A binder at this site on the DUF177 domain-containing protein from Campylobacterales must suit a mixed surface: a helix rich in serine, glutamine and glutamate, flanked by strands and loops where hydrophobic and acidic side chains mingle. All structures and binding outcomes here are computed predictions, not laboratory measurements.

Target: MKIEFRKLPTVKKDFSTSLLSVKFEGTFCKISSTLAKFETTLRGTIECACCRCSETDTLDLDETFDFLVSDRVHKNEESEDLIIELNNDIIDFDEIIQSEVASFQSEYYLCDTCKENNEDFEKEF

Starting nanobody: EVQLVESGGGLVQPGGSLRLSCAASGVTSSSYVMGWFRQAPGKGREFVATHTPIGNSYRTNYADSVKGRFTISRDNAGNSVYLQMNSLRAEDTAVYYCLFLELAPPGSLSFYSYWGQGTQVTVSS

Here is the predicted structure of the unmutated complex.
């Protein structure tokens, strides 16, 4: 699903899209001539490598994902908000899903087996 | 095959600084999540930081224990990721590993992750 930035409304509009097993939905609207705000959720299942055993397992996603989108290049950003800079005025929802999923896949994750062992390795040190 | 080599570790006094580097070879794609993990003796591997491509920009994430002290950055031309570590503390003593996670092709959520062999950081007075 792709949308042109200049066609975004100034009043909040609902959207819902998916990529495979991941549902991406929420609201968007322009907040200035160069910025739009997305208030979204990511829900579904993805593959992750367990940080403890390194085996691939599945992670259930149910995450809030709020961000800004810009049609301009930003440098020396002072905001704590995530700003996604667009190519050619196009918002590609699949690209955003892929990138956020990859961020979760690269962070800490324990598979169900490792969680059920209920060991506190921090106490050992 | 992608191979990662970390460098820049060493012995430093509390309050000191170190800059870690990780260079990749065998890379055939330009889109990776790049990150750092660490492992102290007797503890599990701990997330430190990631640098994720999204649109024409990047998302950074930091563990709470390092936020404000560590800065992740990358050099796409050299397929390298860096970790600037300031205000180092004894609890930062660990082997630091870099991570490269290949972003999925369009229409996919599959992934491959690559780990380096680690570089030792020791913070001791």
């Amino acid at each position: 699903m792709k949308i042109e930035f200049r066609k975004l409304p100034t009043v909040k509009k609902d959207f819902s899209t998916s990529l495979l097993s991941v549902k991406f939905e929420g609201t968007f609207c322009k907040i200035s001539s160069t910025l739009a705000k997305f208030e979204t959720t990511l829900r579904g299942t993805i593959e992750c490598a367990c940080c403890r055993c390194s085996e691939t397992d599945t992670l259930d996603l149910d995450e809030t994902f709020d961000f800004l989108v810009s049609d301009r290049v930003h440098k020396n950003e002072e905001s704590e908000d995530l700003i996604i800079e667009l190519n050619n005025d196009i918002i590609d929802f699949d690209e955003i899903i892929q990138s956020e999923v990859a961020s979760f896949q690269s962070e800490y994750y324990l598979c169900d087996t490792c969680k059920e062992n209920n060991e506190d390795f921090e106490k050992e040190f | 095959e992608v191979q990662l080599v970390e460098s820049g570790g060493g012995l430093v006094q509390p309050g000191g600084s170190l800059r870690l580097s990780c260079a990749a070879s065998g890379v055939t794609s330009s889109s990776y999540v790049m990150g750092w993990f660490r492992q102290a003796p007797g503890k599990g591997r701990e997330f430190v930081a990631t640098h994720t491509p999204i649109g024409n920009s990047y998302r950074t994430n930091y563990a709470d224990s390092v936020k404000g002290r560590f800065t992740i950055s990358r050099d796409n031309a050299g397929n390298s990721v860096y970790l600037q570590m300031n205000s180092l503390r004894a609890e930062d003593t660990a082997v630091y590993y870099c991570l490269f996670l290949e972003l999925a092709p369009p229409g996919s959520l599959s992934f491959y992750s690559y780990w380096g062999q680690g570089t030792q950081v020791t913070v001791s007075s």

Numbering is sequential along each chain and follows no antibody scheme. Each mutant is made from and compared with the reference, the best design so far.

The first mutant has serine in place of Thr50, a CDR2 residue resting on target Ser106. There is reason to expect stronger binding, and the substitution is kept. Serine only grazes Ser106; shedding a methyl group may let the helix sit more comfortably.

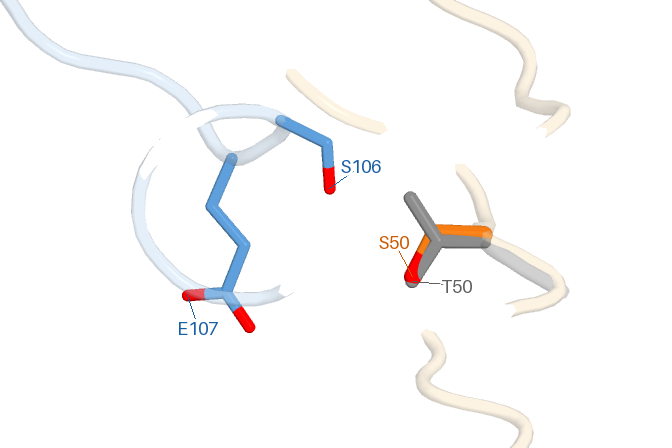
Serine (orange) in place of Thr50 (gray), with target Ser106 and Glu107 in blue. Here and below, any dashes link polar atoms that lie close in one sampled model; some don't hold up in repeat predictions, and the text doesn't count them.

The binder is changed by leucine in place of Ser50, which grazes target Ser106, and tyrosine in place of CDR3's Leu103, which meets target Ala102. What follows for predicted binding is impairment. Leucine contacts target Ser103 and Ser106, and tyrosine adds Gln98, but binder Val33 loses the helix, suggesting crowding by either newcomer.

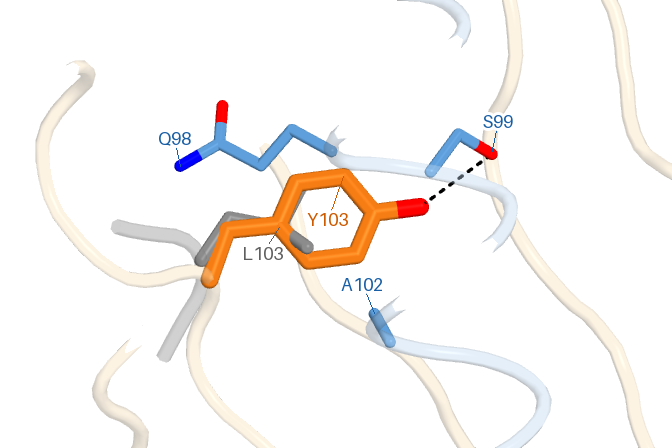
Tyrosine in place of Leu103, with target Gln98, Ser99 and Ala102.

Phenylalanine in place of CDR2's Ile54, which lies against target Ile84, Ile96 and Ser99, accompanies aspartate in place of CDR3's Leu99, which touches target Ser106. The modelled outcome is a less stable complex. Phenylalanine adds target Phe65 and Leu82, while aspartate hardly reaches Ser106. Ring bulk or a partly buried charge could be responsible.

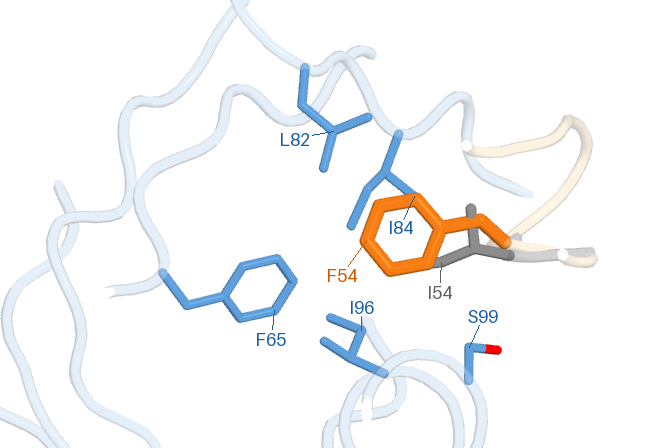
Phenylalanine in place of Ile54, with target Phe65, Leu82, Ile84 and Ile96.

Proline goes in place of Gly107, a CDR3 residue skimming target Leu19, Leu20 and Gln98. Binding is expected to be neither stronger nor weaker, so the reference stands. Proline still skims both leucines, and the loop apparently tolerates stiffening.

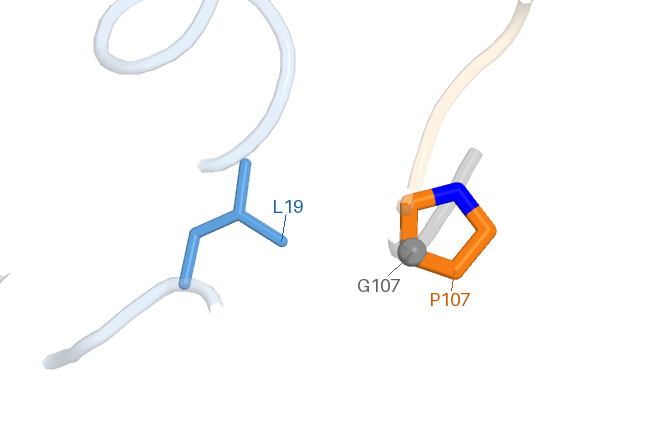
Proline in place of Gly107, with target Leu19.

CDR2 takes histidine in place of Thr52, which contacts target Ser99 and Ser103, and serine in place of Ile54, on the target's Ile84 patch. A large predicted impairment follows. Histidine retains only Ser103, and serine makes glancing contacts. Lost hydrophobic cover is a plausible cause, though histidine may contribute.

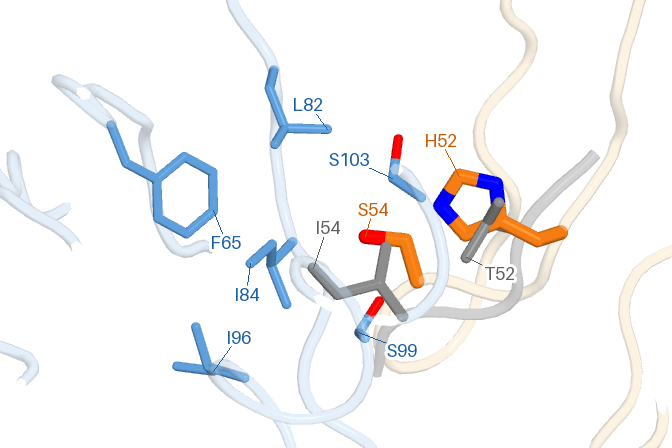
Histidine in place of Thr52 and serine in place of Ile54, with target Ile84, Ile96, Ser99 and Ser103.

Threonine goes in place of CDR2's Ser57, which hydrogen-bonds to the target backbone at Ile83 and Glu85. With it comes isoleucine in place of CDR3's Leu109, which nestles among target Leu19, Leu20, Val22, Gln98 and Val101 and bonds through its backbone to Gln105. The computed outcome is destabilization. Those hydrogen bonds vanish, although isoleucine keeps most of the packing. Branching near the backbone may fit poorly, but neither substitution is isolated.

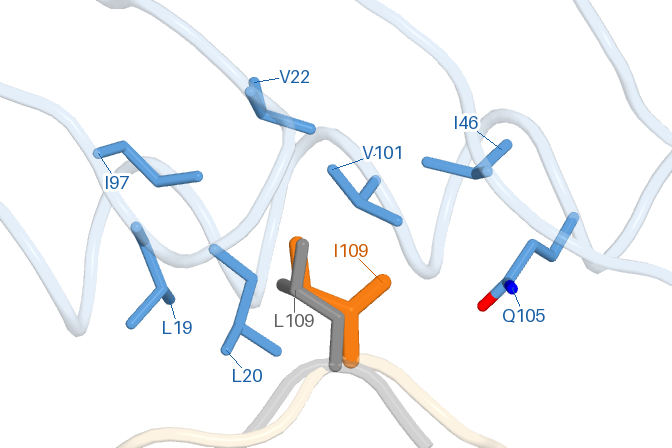
Isoleucine in place of Leu109, with target Leu19, Leu20, Val22 and Val101.

With lysine alone in place of Leu109, in that largely hydrophobic target pocket, there is reason to expect weaker binding. Lysine forms a salt bridge with target Glu47 instead, and binder Pro105 and Ser108 lose their backbone bonds to target Gln98. The charge probably avoids the pocket and disturbs the loop.

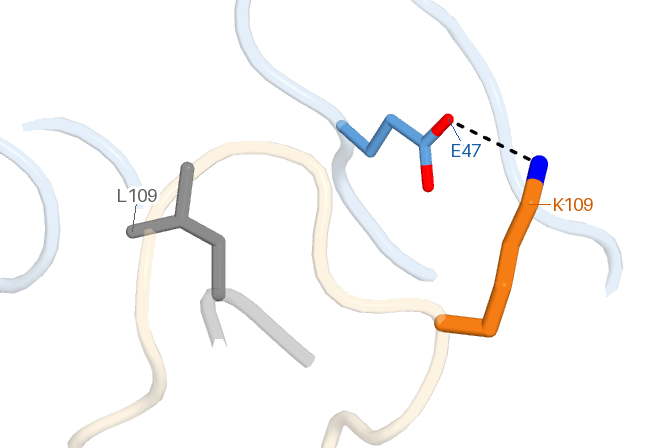
Lysine in place of Leu109, with target Glu47 and the old binder laid onto the new pose.

The binder is changed by aspartate in place of Ile54, on the target's Ile84 patch, and histidine in place of Leu103, beside target Ala102. Predicted binding suffers severely. Histidine gains a hydrogen bond to target Gln105, but aspartate retains only Ile84, and binder Ser57 loses both bonds to the target backbone. Charge on a nonpolar patch may explain part of this.

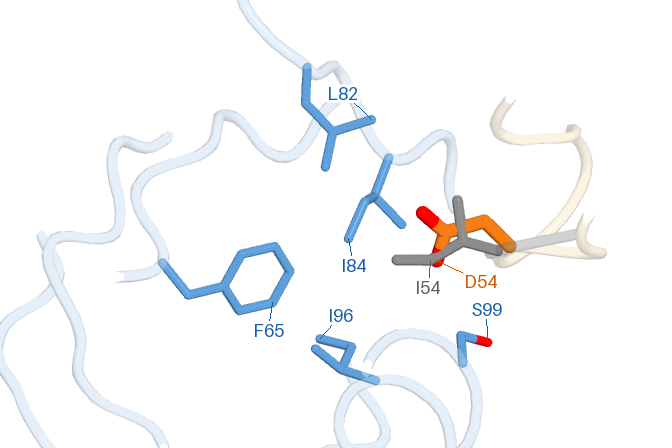
Aspartate in place of Ile54, with target Ile84, Ile96 and Ser99.

Histidine in place of CDR1's Val33, which touches target Ala102 and Ser106, accompanies methionine in place of CDR3's Phe111, which covers target Glu47, Cys48, Ala49 and Gln105. The modelled outcome is a far less stable complex. Histidine scarcely meets the helix, and methionine leaves the strand, touching Ala102 and Gln105. Either loss of packing could matter.

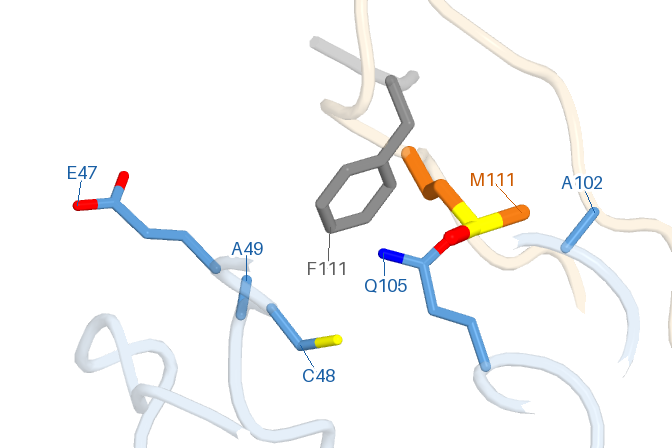
Methionine in place of Phe111, with target Glu47, Cys48, Ala49, Ala102 and Gln105.

Proline in place of Gly107, at the rim of the target's Leu19 pocket, now comes with glutamate in place of Leu109, inside it. Weaker binding is expected. Glutamate touches only target Leu20, and binder Pro105 and Ser108 again release target Gln98. Since proline alone is about neutral, the charge is the likelier cause.

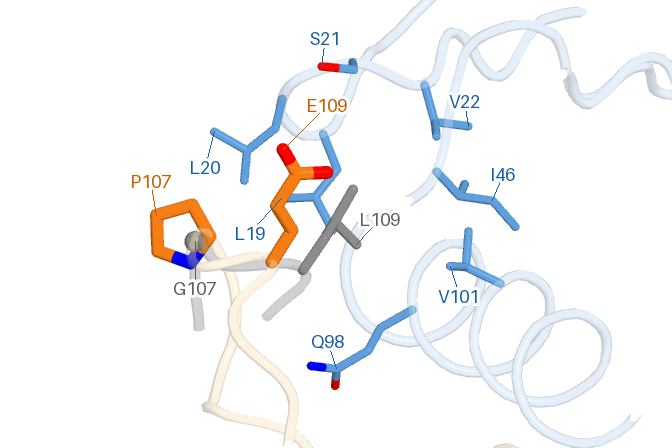
Proline in place of Gly107 and glutamate in place of Leu109, with target Leu19, Leu20, Val22 and Gln98.

The binder takes tryptophan in place of Ser57, partner to the target backbone at Ile83 and Glu85. What follows is a predicted impairment. The ring leans on target Leu82 and Ile83, and the Ile83 bond survives, but the added packing seemingly cannot repay the lost Glu85 bond.

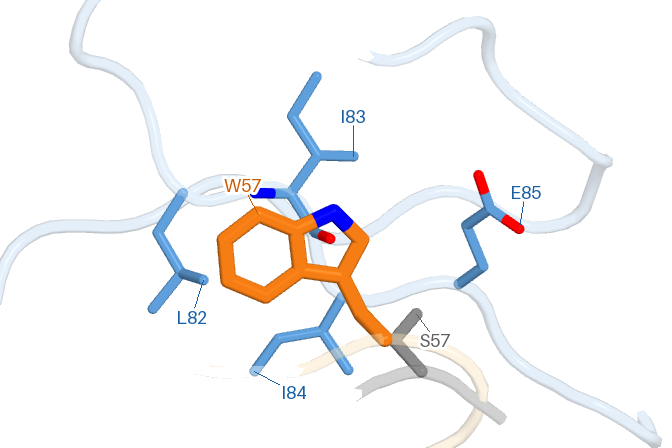
Tryptophan in place of Ser57, with target Leu82 through Glu85.

Aspartate in place of Ile54, which contacts target Ile84, Ile96 and Ser99, now comes alone. The computed outcome is a destabilized complex. Of those contacts only Ile84 remains, and binder Ser57 loses its bond to target Ile83. A carboxylate is costly to strip of water, which probably makes it unsuitable here.

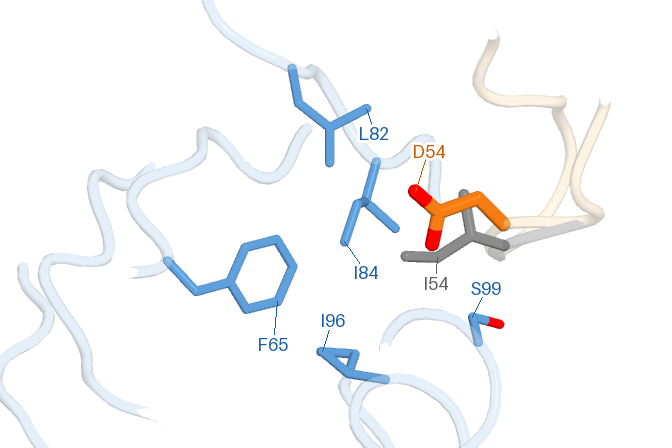
Aspartate in place of Ile54, with target Phe65, Leu82, Ile84, Ile96 and Ser99.

Threonine in place of Ile54, on the same patch, accompanies tyrosine in place of Leu109, in the target's Leu19 pocket. There is reason to expect weaker binding. Threonine only brushes target Ile84 and Ser99, while tyrosine bonds to the Leu19 backbone and touches Leu20 and Val101. Threonine may cover too little, or tyrosine may be too large.

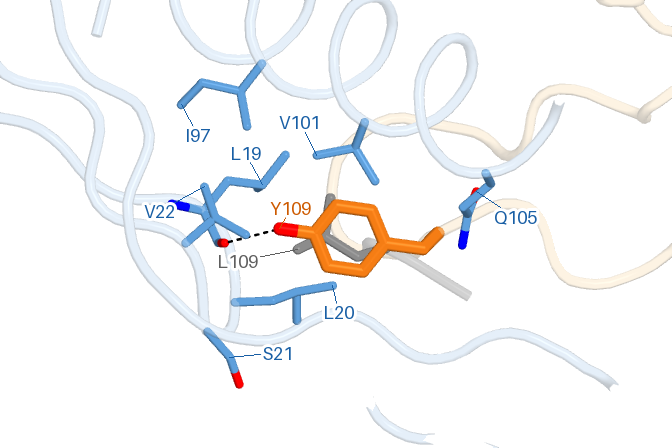
Tyrosine in place of Leu109, with target Leu19, Leu20 and Val101.

The binder is changed by histidine in place of CDR2's Asn56, which pairs backbones with target Glu85 and bonds to Asn87, and tyrosine in place of CDR3's Pro106, which skims target Gln98. Predicted binding is impaired. Histidine preserves those bonds, tyrosine finds no lasting partner, and binder Pro105 releases Gln98. Proline may help shape the loop, though the cause is unresolved.

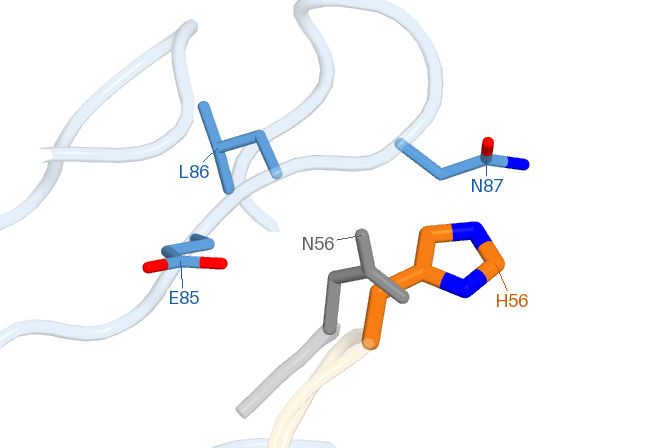
Histidine in place of Asn56, with target Glu85, Leu86 and Asn87.

Valine goes in place of Leu109, the occupant of the target's Leu19 pocket. The modelled outcome is essentially unchanged stability, and leucine stays. Valine merely grazes target Leu20 and Glu47, so filling the pocket seems less important than keeping charge away from it.

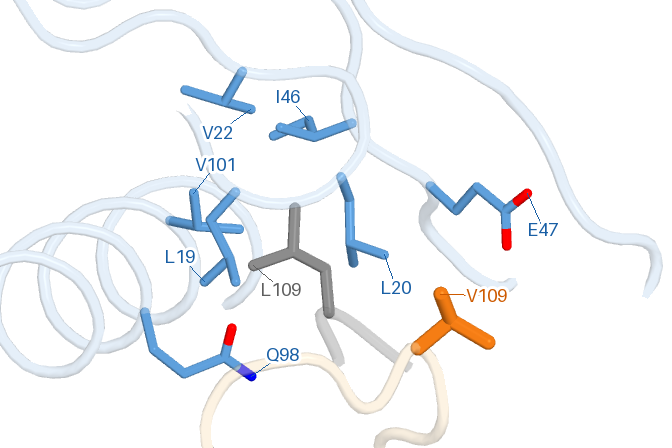
Valine in place of Leu109, with target Leu19, Leu20, Val22 and Glu47.

Lysine goes in place of CDR2's Arg59, which contacts target Phe65 and Leu82 and forms a salt bridge with Glu100, alongside glutamate in place of CDR3's Ser110, which has no lasting target contact. Stronger binding is expected, and this mutant becomes the reference. Lysine keeps Leu82 and the salt bridge, glutamate has no steady partner, and binder Phe111 shifts onto target Gln98, Val101 and Ala102. These contacts do not clearly explain the gain.

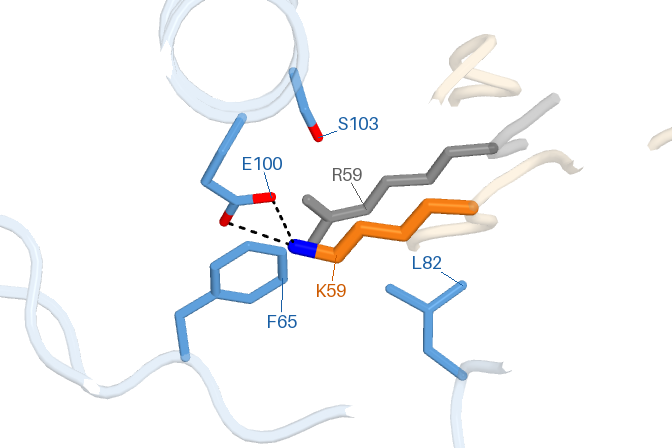
Lysine in place of Arg59, with target Phe65, Leu82 and Glu100.

CDR3 takes glycine in place of Ala104, whose backbone bonds to target Gln98, and tyrosine in place of Phe111, now against target Gln98, Val101 and Ala102. What follows for predicted binding is enhancement, and both are kept. Glycine preserves its bond, while tyrosine lies on target Cys48 and Gln105 and hydrogen-bonds to the Ala49 backbone. The hydroxyl may anchor the ring, though glycine's flexibility could also contribute.

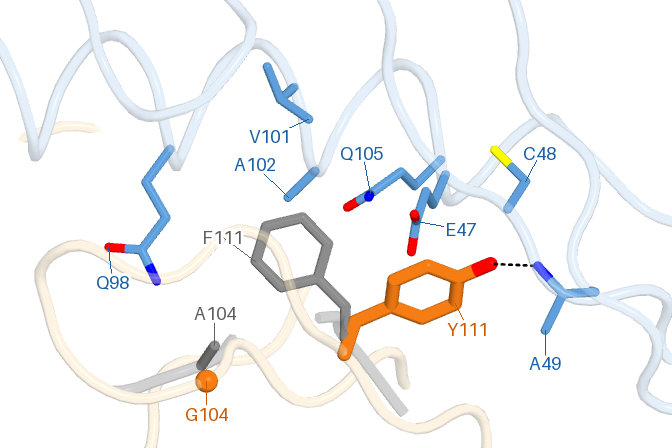
Glycine in place of Ala104 and tyrosine in place of Phe111, with target Cys48, Ala49, Gln98 and Gln105.

The best design overall carries Ser50, Lys59, Gly104, Glu110 and Tyr111. It is predicted to bind far better than the starting nanobody, and its interface is modelled with confidence.

Final design: EVQLVESGGGLVQPGGSLRLSCAASGVTSSSYVMGWFRQAPGKGREFVASHTPIGNSYKTNYADSVKGRFTISRDNAGNSVYLQMNSLRAEDTAVYYCLFLELGPPGSLEYYSYWGQGTQVTVSS

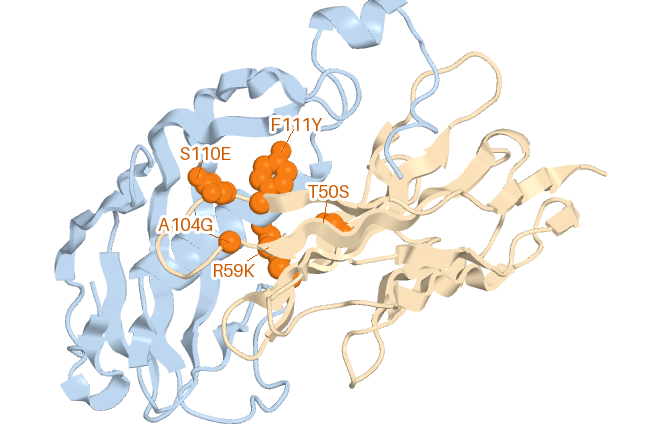
The final complex, with the target pale blue, the binder pale orange and side chains that differ from the start as orange spheres.

The predictions favor a binder that covers the target helix and secures both flanks. Along the helix, binder Val33, Phe37, Leu99, Leu101 and Leu103 supply nonpolar contact, position 50 does best as a small serine, and Lys59 pairs with target Glu100. On one flank, binder Ile54 covers the hydrophobic patch around target Ile84, while the compact, polar Asn56 and Ser57 of CDR2 bond to the target backbone. On the other, CDR3 holds target Gln98 through its backbone and does best with leucine or valine at 109 and an aromatic ring at 111. Binder Lys59 with Glu110, and Gly104 with Tyr111, are supported only as pairs.

The predictions disfavor aspartate at binder position 54, either charge at 109 and tryptophan at 57, with less direct evidence against small polar residues at 54 and bulk at 50. An added contact or salt bridge is no assurance of better predicted binding, especially when existing hydrogen bonds to or from the backbone are lost.